Nanobody substitutions against an ArsR family regulator

Our target was an ArsR family transcriptional regulator from Gammaproteobacteria. The site was a helical surface and its adjoining loops, with a mixture of hydrophobic, polar and charged side chains.

Here is the target: MDKYNIFAQDQRMLLLHFLAENNNSANDEVLQDCLRLYGHRISRDVVRTQLNWLAEQGLVNVSDFGHLRIGKLTARGFDVSQNQATVEGVKKNPFIDGFR

And here is the starting nanobody, numbered sequentially along its 125 residues: EVQLLESGGGLVQPGGSLRLSCAASGFISDNDVMSWVRQAPGKGPEWVSGILVRINITYYARSVKGRFTISRDNSKNTLYLQMNSLRAEDTAVYYCARTDIENFSPDGGVNFDYRGQGTLVTVSS

Structure prediction before any mutation:
Amino acid sequence: MDKYNIFAQDQRMLLLHFLAENNNSANDEVLQDCLRLYGHRISRDVVRTQLNWLAEQGLVNVSDFGHLRIGKLTARGFDVSQNQATVEGVKKNPFIDGFR
Amino acid sequence: EVQLLESGGGLVQPGGSLRLSCAASGFISDNDVMSWVRQAPGKGPEWVSGILVRINITYYARSVKGRFTISRDNSKNTLYLQMNSLRAEDTAVYYCARTDIENFSPDGGVNFDYRGQGTLVTVSS
């Protein structure tokens, strides 16, 4: 996945944000709905692609439960979601203090 | 059938606060976005804030972010909007609305399946 894709960078930031807001865990159906709320109308396959990308960076753990894919935030993923660490390919979270 | 009844509007000075309530009756689905929409005199309707019922994730229009807080009390089936640091441009009729998430578009035209009659907020010195 292209780390310079600005839409993907925003989607990854939002996924980390939503996971942090939802007790560090959510399934791909829920995450797809959350992305729709923020104007990203993408397929579940694209959500899964972004989750897998985040897992490759050590920011989430991915597992399957039935037809659902579960993302669970790692400690480093939580730090990135709170702007306490940076990862290239993930936009800074504008919803955390210091941005507005 | 879903029925929505807004309350809590009134006259307030700039910098002041108000808390709006929306009593909802009827079935509210996990697929619903419950939201506040406002319409200022002579203008079209505008999304203010929304909450995805399934997991209580919220959004805010840029103009109100940091000043307004949406929340929900599931036990009372009630939606709230806490409005702080009010400005003259916040003057509008505020509606509580319900929209299916698949039809929701925060950057498109305002649409909803149901809304209430509205409650007037006037911010004036």
């Amino acid at each position: 996945m292209d780390k310079y894709n600005i839409f993907a960078q925003d989607q990854r930031m939002l996924l980390l944000h939503f996971l942090a807001e939802n007790n560090n865990s959510a399934n791909d159906e829920v995450l797809q709905d959350c992305l729709r709320l923020y104007g990203h109308r993408i397929s579940r396959d694209v959500v899964r692609t972004q989750l897998n990308w985040l897992a490759e960076q050590g920011l989430v753990n991915v597992s399957d439960f039935g037809h659902l894919r579960i993302g669970k935030l790692t400690a480093r993923g939580f730090d990135v979601s709170q702007n306490q660490a940076t990862v290239e390919g993930v936009k800074k979270n504008p919803f955390i203090d210091g941005f507005r | 059938e879903v029925q929505l009844l807004e309350s809590g509007g009134g006259l307030v000075q700039p910098g002041g606060s108000l808390r709006l309530s929306c009593a909802a009756s009827g079935f509210i689905s996990d697929n619903d976005v419950m939201s506040w929409v406002r319409q200022a005199p002579g203008k079209g309707p505008e999304w203010v804030s929304g909450i995805l019922v399934r997991i209580n994730i919220t959004y805010y229009a840029r103009s109100v972010k940091g000043r307004f807080t949406i929340s929900r009390d599931n036990s009372k089936n009630t939606l709230y909007l806490q409005m702080n640091s009010l400005r003259a441009e916040d003057t509008a009729v505020y509606y509580c609305a319900r929209t299916d998430i698949e039809n929701f578009s925060p950057d498109g035209g305002v649409n909803f399946d149901y809304r209430g009659q509205g409650t007037l907020v006037t911010v004036s010195s």

Every structure and outcome here was computed, with no binding measurements behind it. Each mutant was compared with the parent sequence, meaning the best design up to that point. At the outset, the model could not confidently place the nanobody on the target.

1. We begin in CDR2 of the binder, where, from what the model said, R54->G likely diminished binding. Glycine removed a positive side chain and allowed the loop more flexibility, but neither design had a reliable pose, so contacts could not explain the result. The starting sequence stayed.

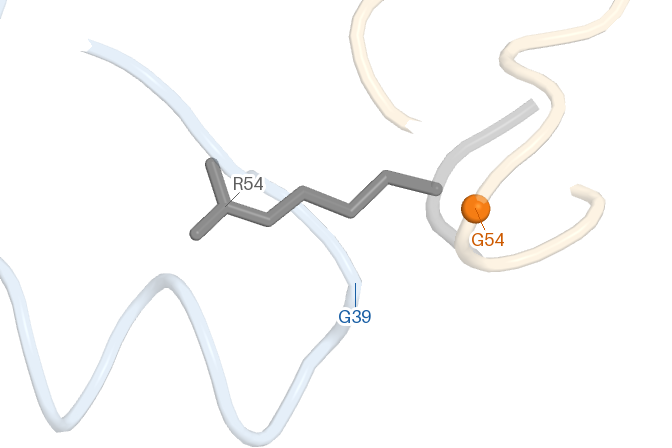
R54->G near target G39, with the old binder laid onto the new pose, the old side chain in gray, the new residue in orange and the target in blue. Throughout, dashed lines are the polar contacts of just the one model drawn; a bond that most other predictions lack is treated as absent in the text.

2. Y59->H, also in CDR2, was predicted to strengthen binding. The complex now took on a defined pose, with the histidine against target L37 and Y38. Its smaller ring may have fitted that pair better than tyrosine did. This mutant became the parent sequence.

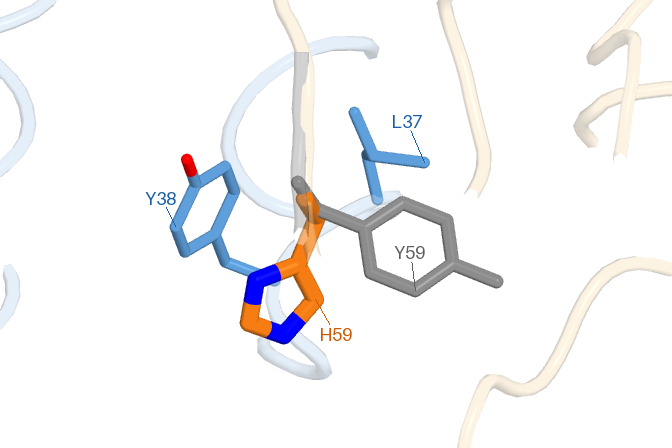
Y59->H beside target L37 and Y38.

3. As a result of F104->Y in CDR3, much of the predicted affinity was lost. The phenylalanine had rested on target L37, and the mutant could not be placed reliably. The only addition was a hydroxyl, which perhaps lacked room or a hydrogen-bonding partner.

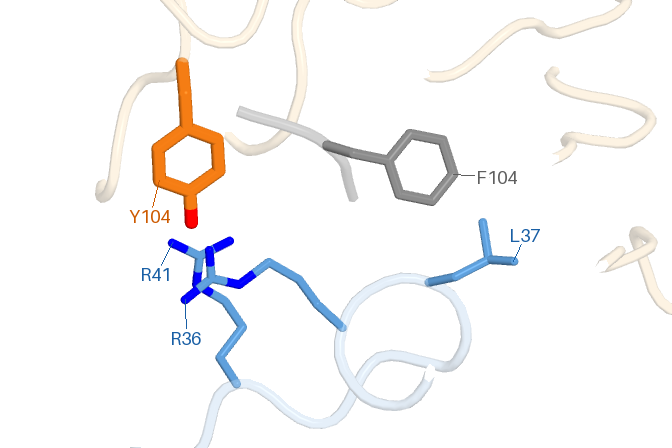
F104->Y laid onto the parent pose, with target R36, L37 and R41.

4. The computed affinity of G50->Y + R54->W, both in CDR2, came out far behind the parent sequence. G50 had made no steady contact, while R54 had touched target V30 and formed a salt bridge with D33. No dependable pose remained. Added bulk or the missing charge could have been responsible.

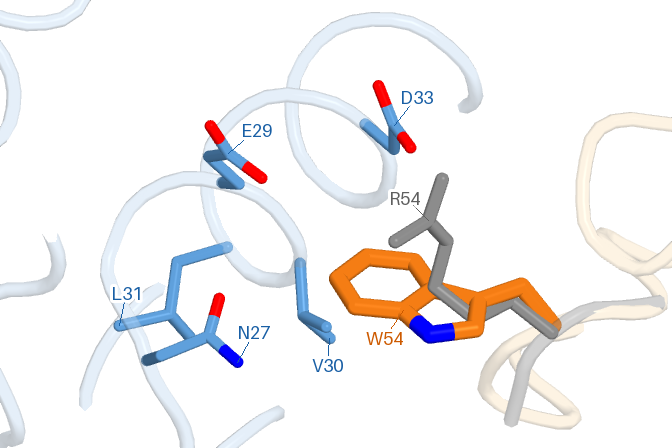
R54->W laid onto the parent pose, near target E29, V30 and D33.

5. For L52->N + I55->L in CDR2, the prediction was a much looser binder. L52 had lain against target D33 and C34, and I55 against V30 and C34. The mutant's placement was uncertain. One substitution added polarity and the other moved a branch point, and their effects could not be separated.

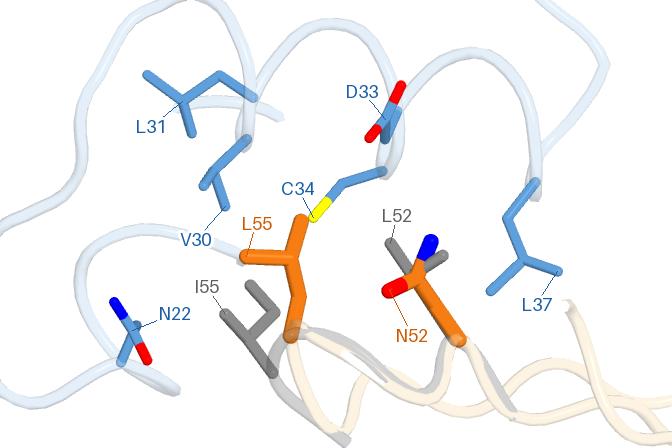
L52->N + I55->L laid onto the parent pose, near target V30, D33 and C34.

6. Carrying I101->Y in CDR3, the modelled complex appeared far less stable. The isoleucine had packed against target D33 and R36, whereas tyrosine gave no trustworthy pose. A long, rigid ring may have been too large for that space.

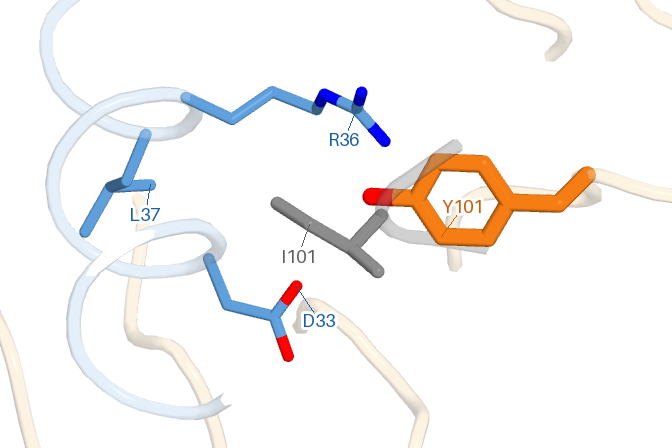
I101->Y laid onto the parent pose, with target D33, R36 and L37.

7. According to the model, V33->A in CDR1 likely diminished binding a great deal. The binder's valine had touched target L37, and with alanine the pose became uncertain. Removing two methyl groups probably left that leucine less well covered.

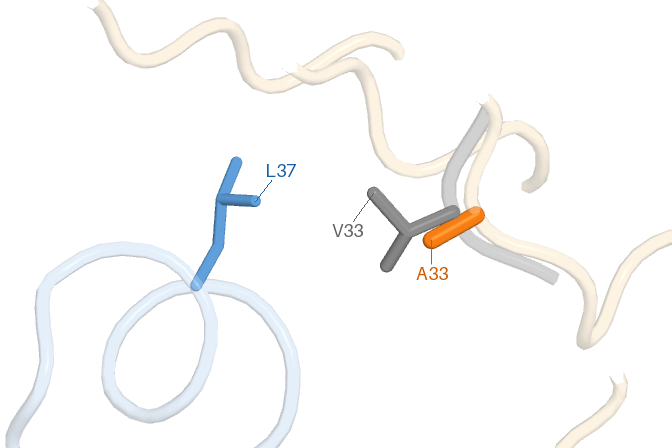
V33->A laid onto the parent pose, with target L37.

8. F104->S was predicted to weaken binding severely. Serine removed the ring that had met target L37, and no clear pose emerged. Together with the tyrosine result, this suggested that the position needed a sizeable, wholly nonpolar side chain.

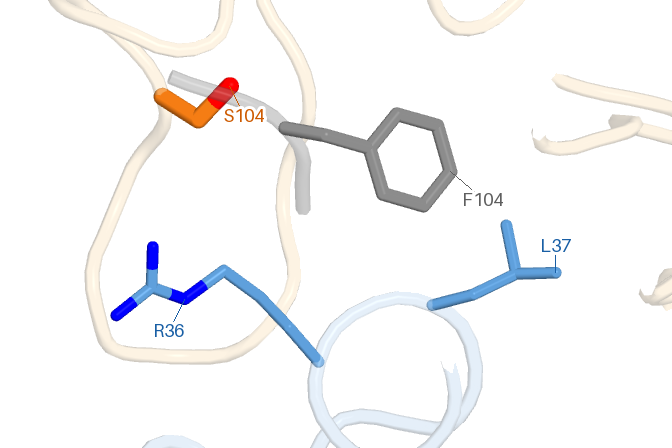
F104->S laid onto the parent pose, with target R36 and L37.

9. With H59->L, computed affinity fell sharply. Histidine had sat against target L37 and Y38, but the leucine mutant found no convincing placement. Hydrophobicity alone was apparently insufficient, and the flatness or polarity of the ring may have mattered.

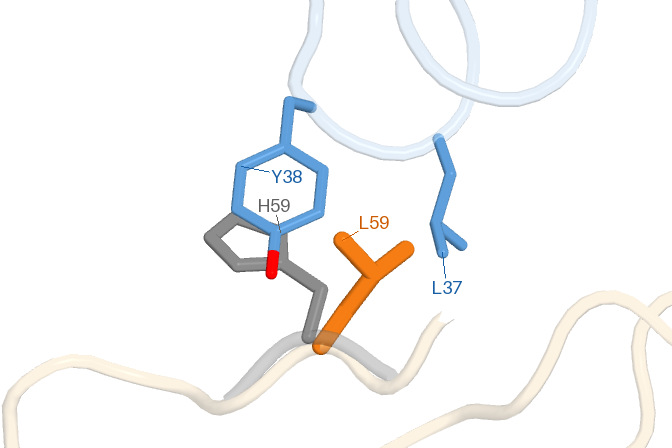
H59->L laid onto the parent pose, with target L37 and Y38.

10. Set against the parent sequence, P106->S in CDR3 came out far behind in predicted affinity. Proline had rested on G39 in a target loop, and serine left the pose unresolved. Glycine allows a close approach to the backbone, so proline may have supplied snug packing while also stiffening CDR3.

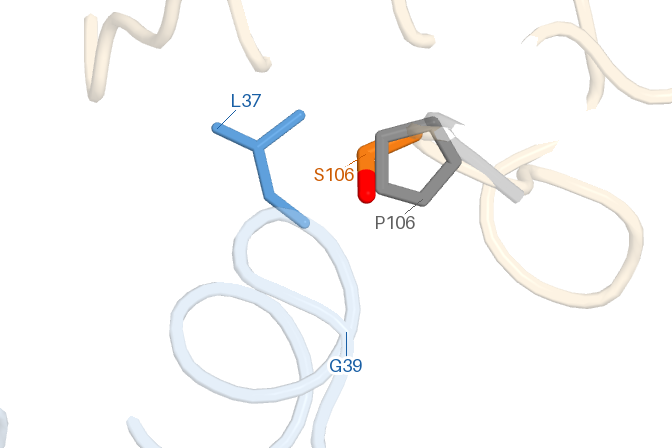
P106->S laid onto the parent pose, with target L37 and G39.

11. I55->Q gave a binder expected to be much looser. The isoleucine had contacted target V30 and C34, while glutamine yielded no reliable arrangement. A longer side chain ending in a polar amide was probably a poor match for that nonpolar patch.

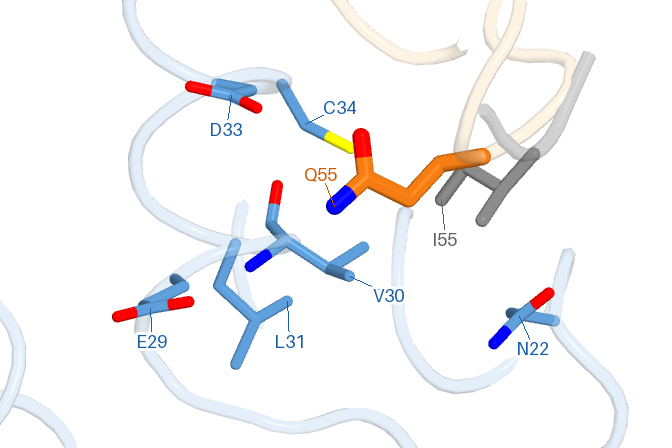
I55->Q laid onto the parent pose, near target N22, V30 and C34.

12. With I57->L + I101->Y, the modelled complex looked far less stable. I57 in CDR2 had reached target F18, E21 and C34, and I101 had met D33 and R36. The mutant could not be positioned with confidence. Since I101->Y had done similar damage alone, we learned little about leucine at 57.

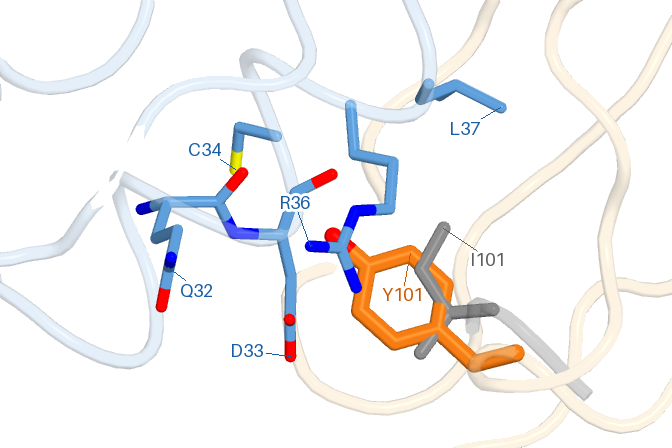
I101->Y from the double mutant, laid onto the parent pose near target D33, R36 and L37.

13. From what the model said, N31->R in CDR1 likely enhanced binding. Asparagine had made no lasting contact, whereas arginine packed against target D33 and formed a salt bridge with it. Its length and positive charge plausibly brought that acid within reach. R31 was carried forward alongside H59.

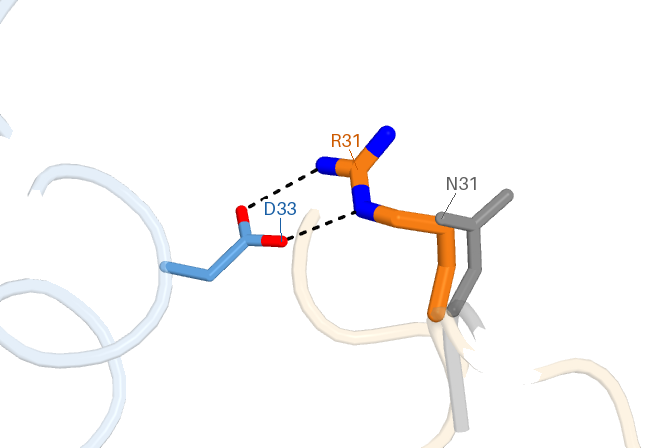
N31->R beside target D33.

14. I55->V + T58->K in CDR2 was predicted to strengthen binding. Valine kept the contact with target V30 and exchanged C34 for N22. Position 58 made a backbone hydrogen bond to target Y38 both before and after, so the contacts showed no new role for lysine. Neither substitution could be credited alone, and both entered the parent sequence.

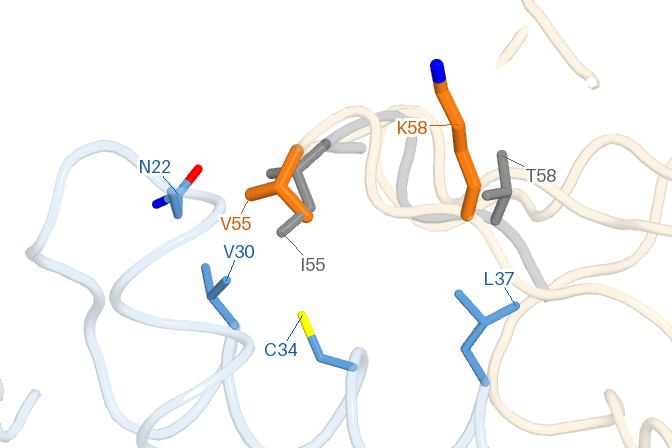
I55->V + T58->K with target N22, V30, C34 and L37.

15. As a result of V55->L, a large share of predicted affinity was lost. Leucine retained target N22 and V30 and added C34. Elsewhere, binder I57 traded target E21 for L37, and binder R31 lost its packing on target D33. The larger, differently branched side chain may have displaced its neighbours, at a cost the added contact did not repay.

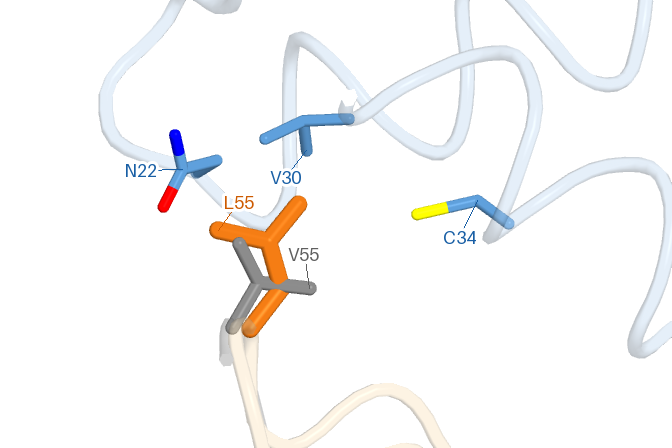
V55->L with target N22, V30 and C34.

16. The computed affinity of H59->M + F104->W came out far behind the parent sequence. Methionine still touched target L37 and Y38. Tryptophan stayed on L37 and hydrogen-bonded to its backbone, but position 104 lost its backbone bond to target R41. Binder K58 also lost its bond to Y38, and binder R31 and V55 stopped packing on D33 and N22, respectively. Either substitution could have shifted the interface.

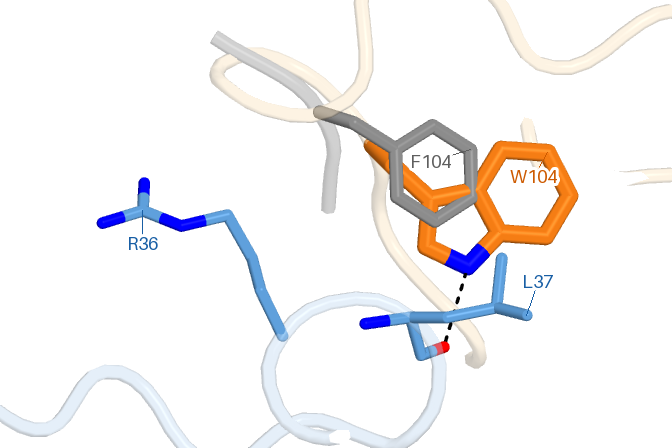
F104->W beside target R36 and L37.

17. For H59->Y, which restored the starting residue, the prediction was a looser binder. Tyrosine met target L37 and Y38 as histidine had, and binder K65 even gained a hydrogen bond to the backbone of target P94 and contact with F95. The contacts did not explain the decline, but it agreed with the earlier comparison of these two residues. H59 stayed.

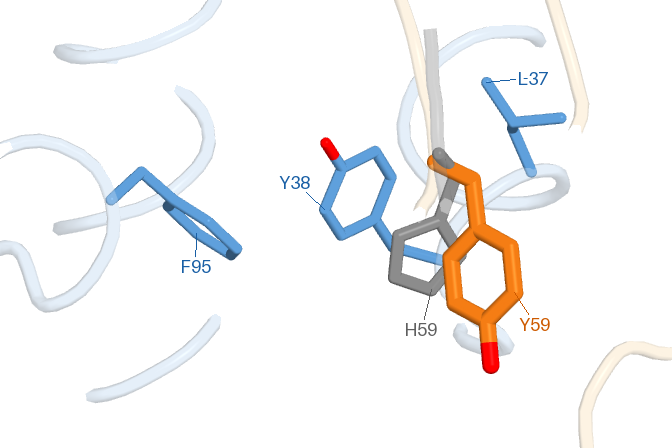
H59->Y with target L37, Y38 and F95.

18. Carrying R54->L + V55->R, the modelled complex appeared far less stable. Both parent residues had touched target V30, with V55 also meeting N22, and the mutant had no dependable pose. Arginine may have been too long and polar for valine's place, although the change at 54 could also have contributed.

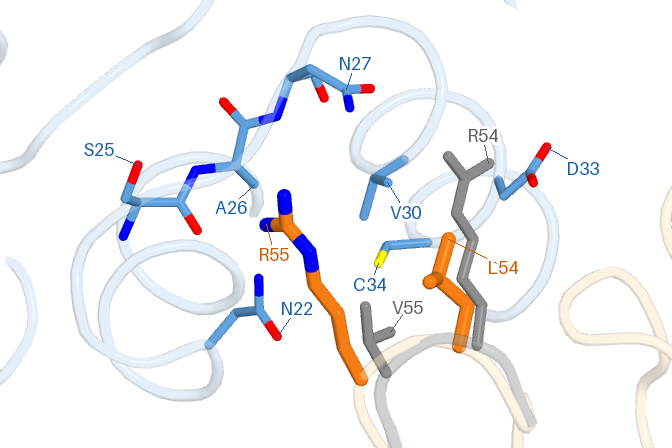
R54->L + V55->R laid onto the parent pose, near target N22, V30 and D33.

19. By the model's account, R54->L + E102->K likely diminished binding greatly. Leucine kept the contact with target V30, while the backbone hydrogen bond from CDR3 position 102 moved from target R41 to R36. Binder R31 and P106 lost their packing on target D33 and G39, respectively. Reversing a charge near two target arginines may have disturbed CDR3, but that substitution was not tested alone.

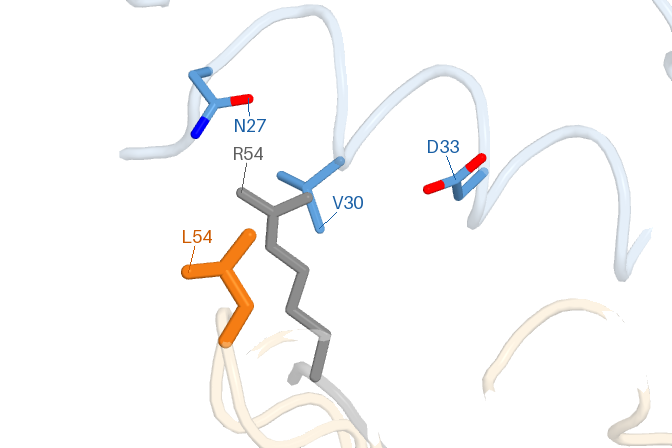
R54->L with target N27, V30 and D33.

The best design overall was mutant 14, which carried N31->R + I55->V + T58->K + Y59->H. It was predicted to bind far better than the start, with moderate confidence in its modelled interface.

Here is its sequence: EVQLLESGGGLVQPGGSLRLSCAASGFISDRDVMSWVRQAPGKGPEWVSGILVRVNIKHYARSVKGRFTISRDNSKNTLYLQMNSLRAEDTAVYYCARTDIENFSPDGGVNFDYRGQGTLVTVSS

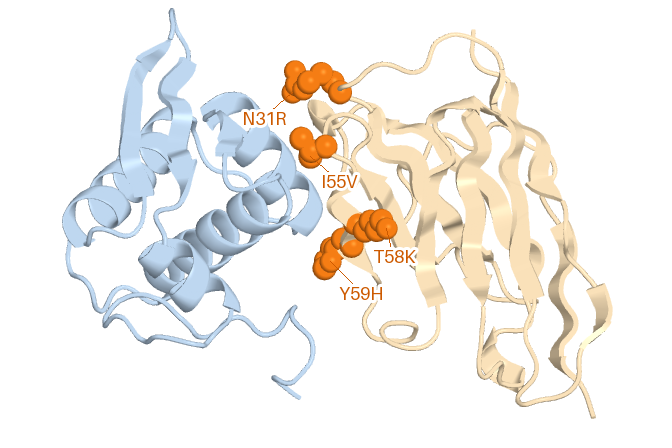
The whole final complex, with the target in pale blue, the binder in pale orange and the side chains that differ from the start as orange spheres.

So what did this target want from a binder? The predictions favored close packing around target L37, supplied by binder V33, H59, I101 and F104. Histidine did best at 59, and phenylalanine at 104. They also favored arginine at 31 to pair with target D33, and proline at 106 against target G39.

Along CDR2, the favored design placed aliphatic side chains at 52, 55 and 57, with a compact, beta-branched one at 55 beside target V30, and it kept arginine at 54. Backbone hydrogen bonds linked binder 58 to target Y38, and binder 102 and 104 to target R41.

The predictions argued against tyrosine at 101, polar groups at 55 or 104, and trimming the side chain at binder position 33. Less directly, they disfavored a positive charge at 102. Added contacts alone did not ensure a better prediction, and the favored side chains were those that seemed to fit while leaving their neighbours in place.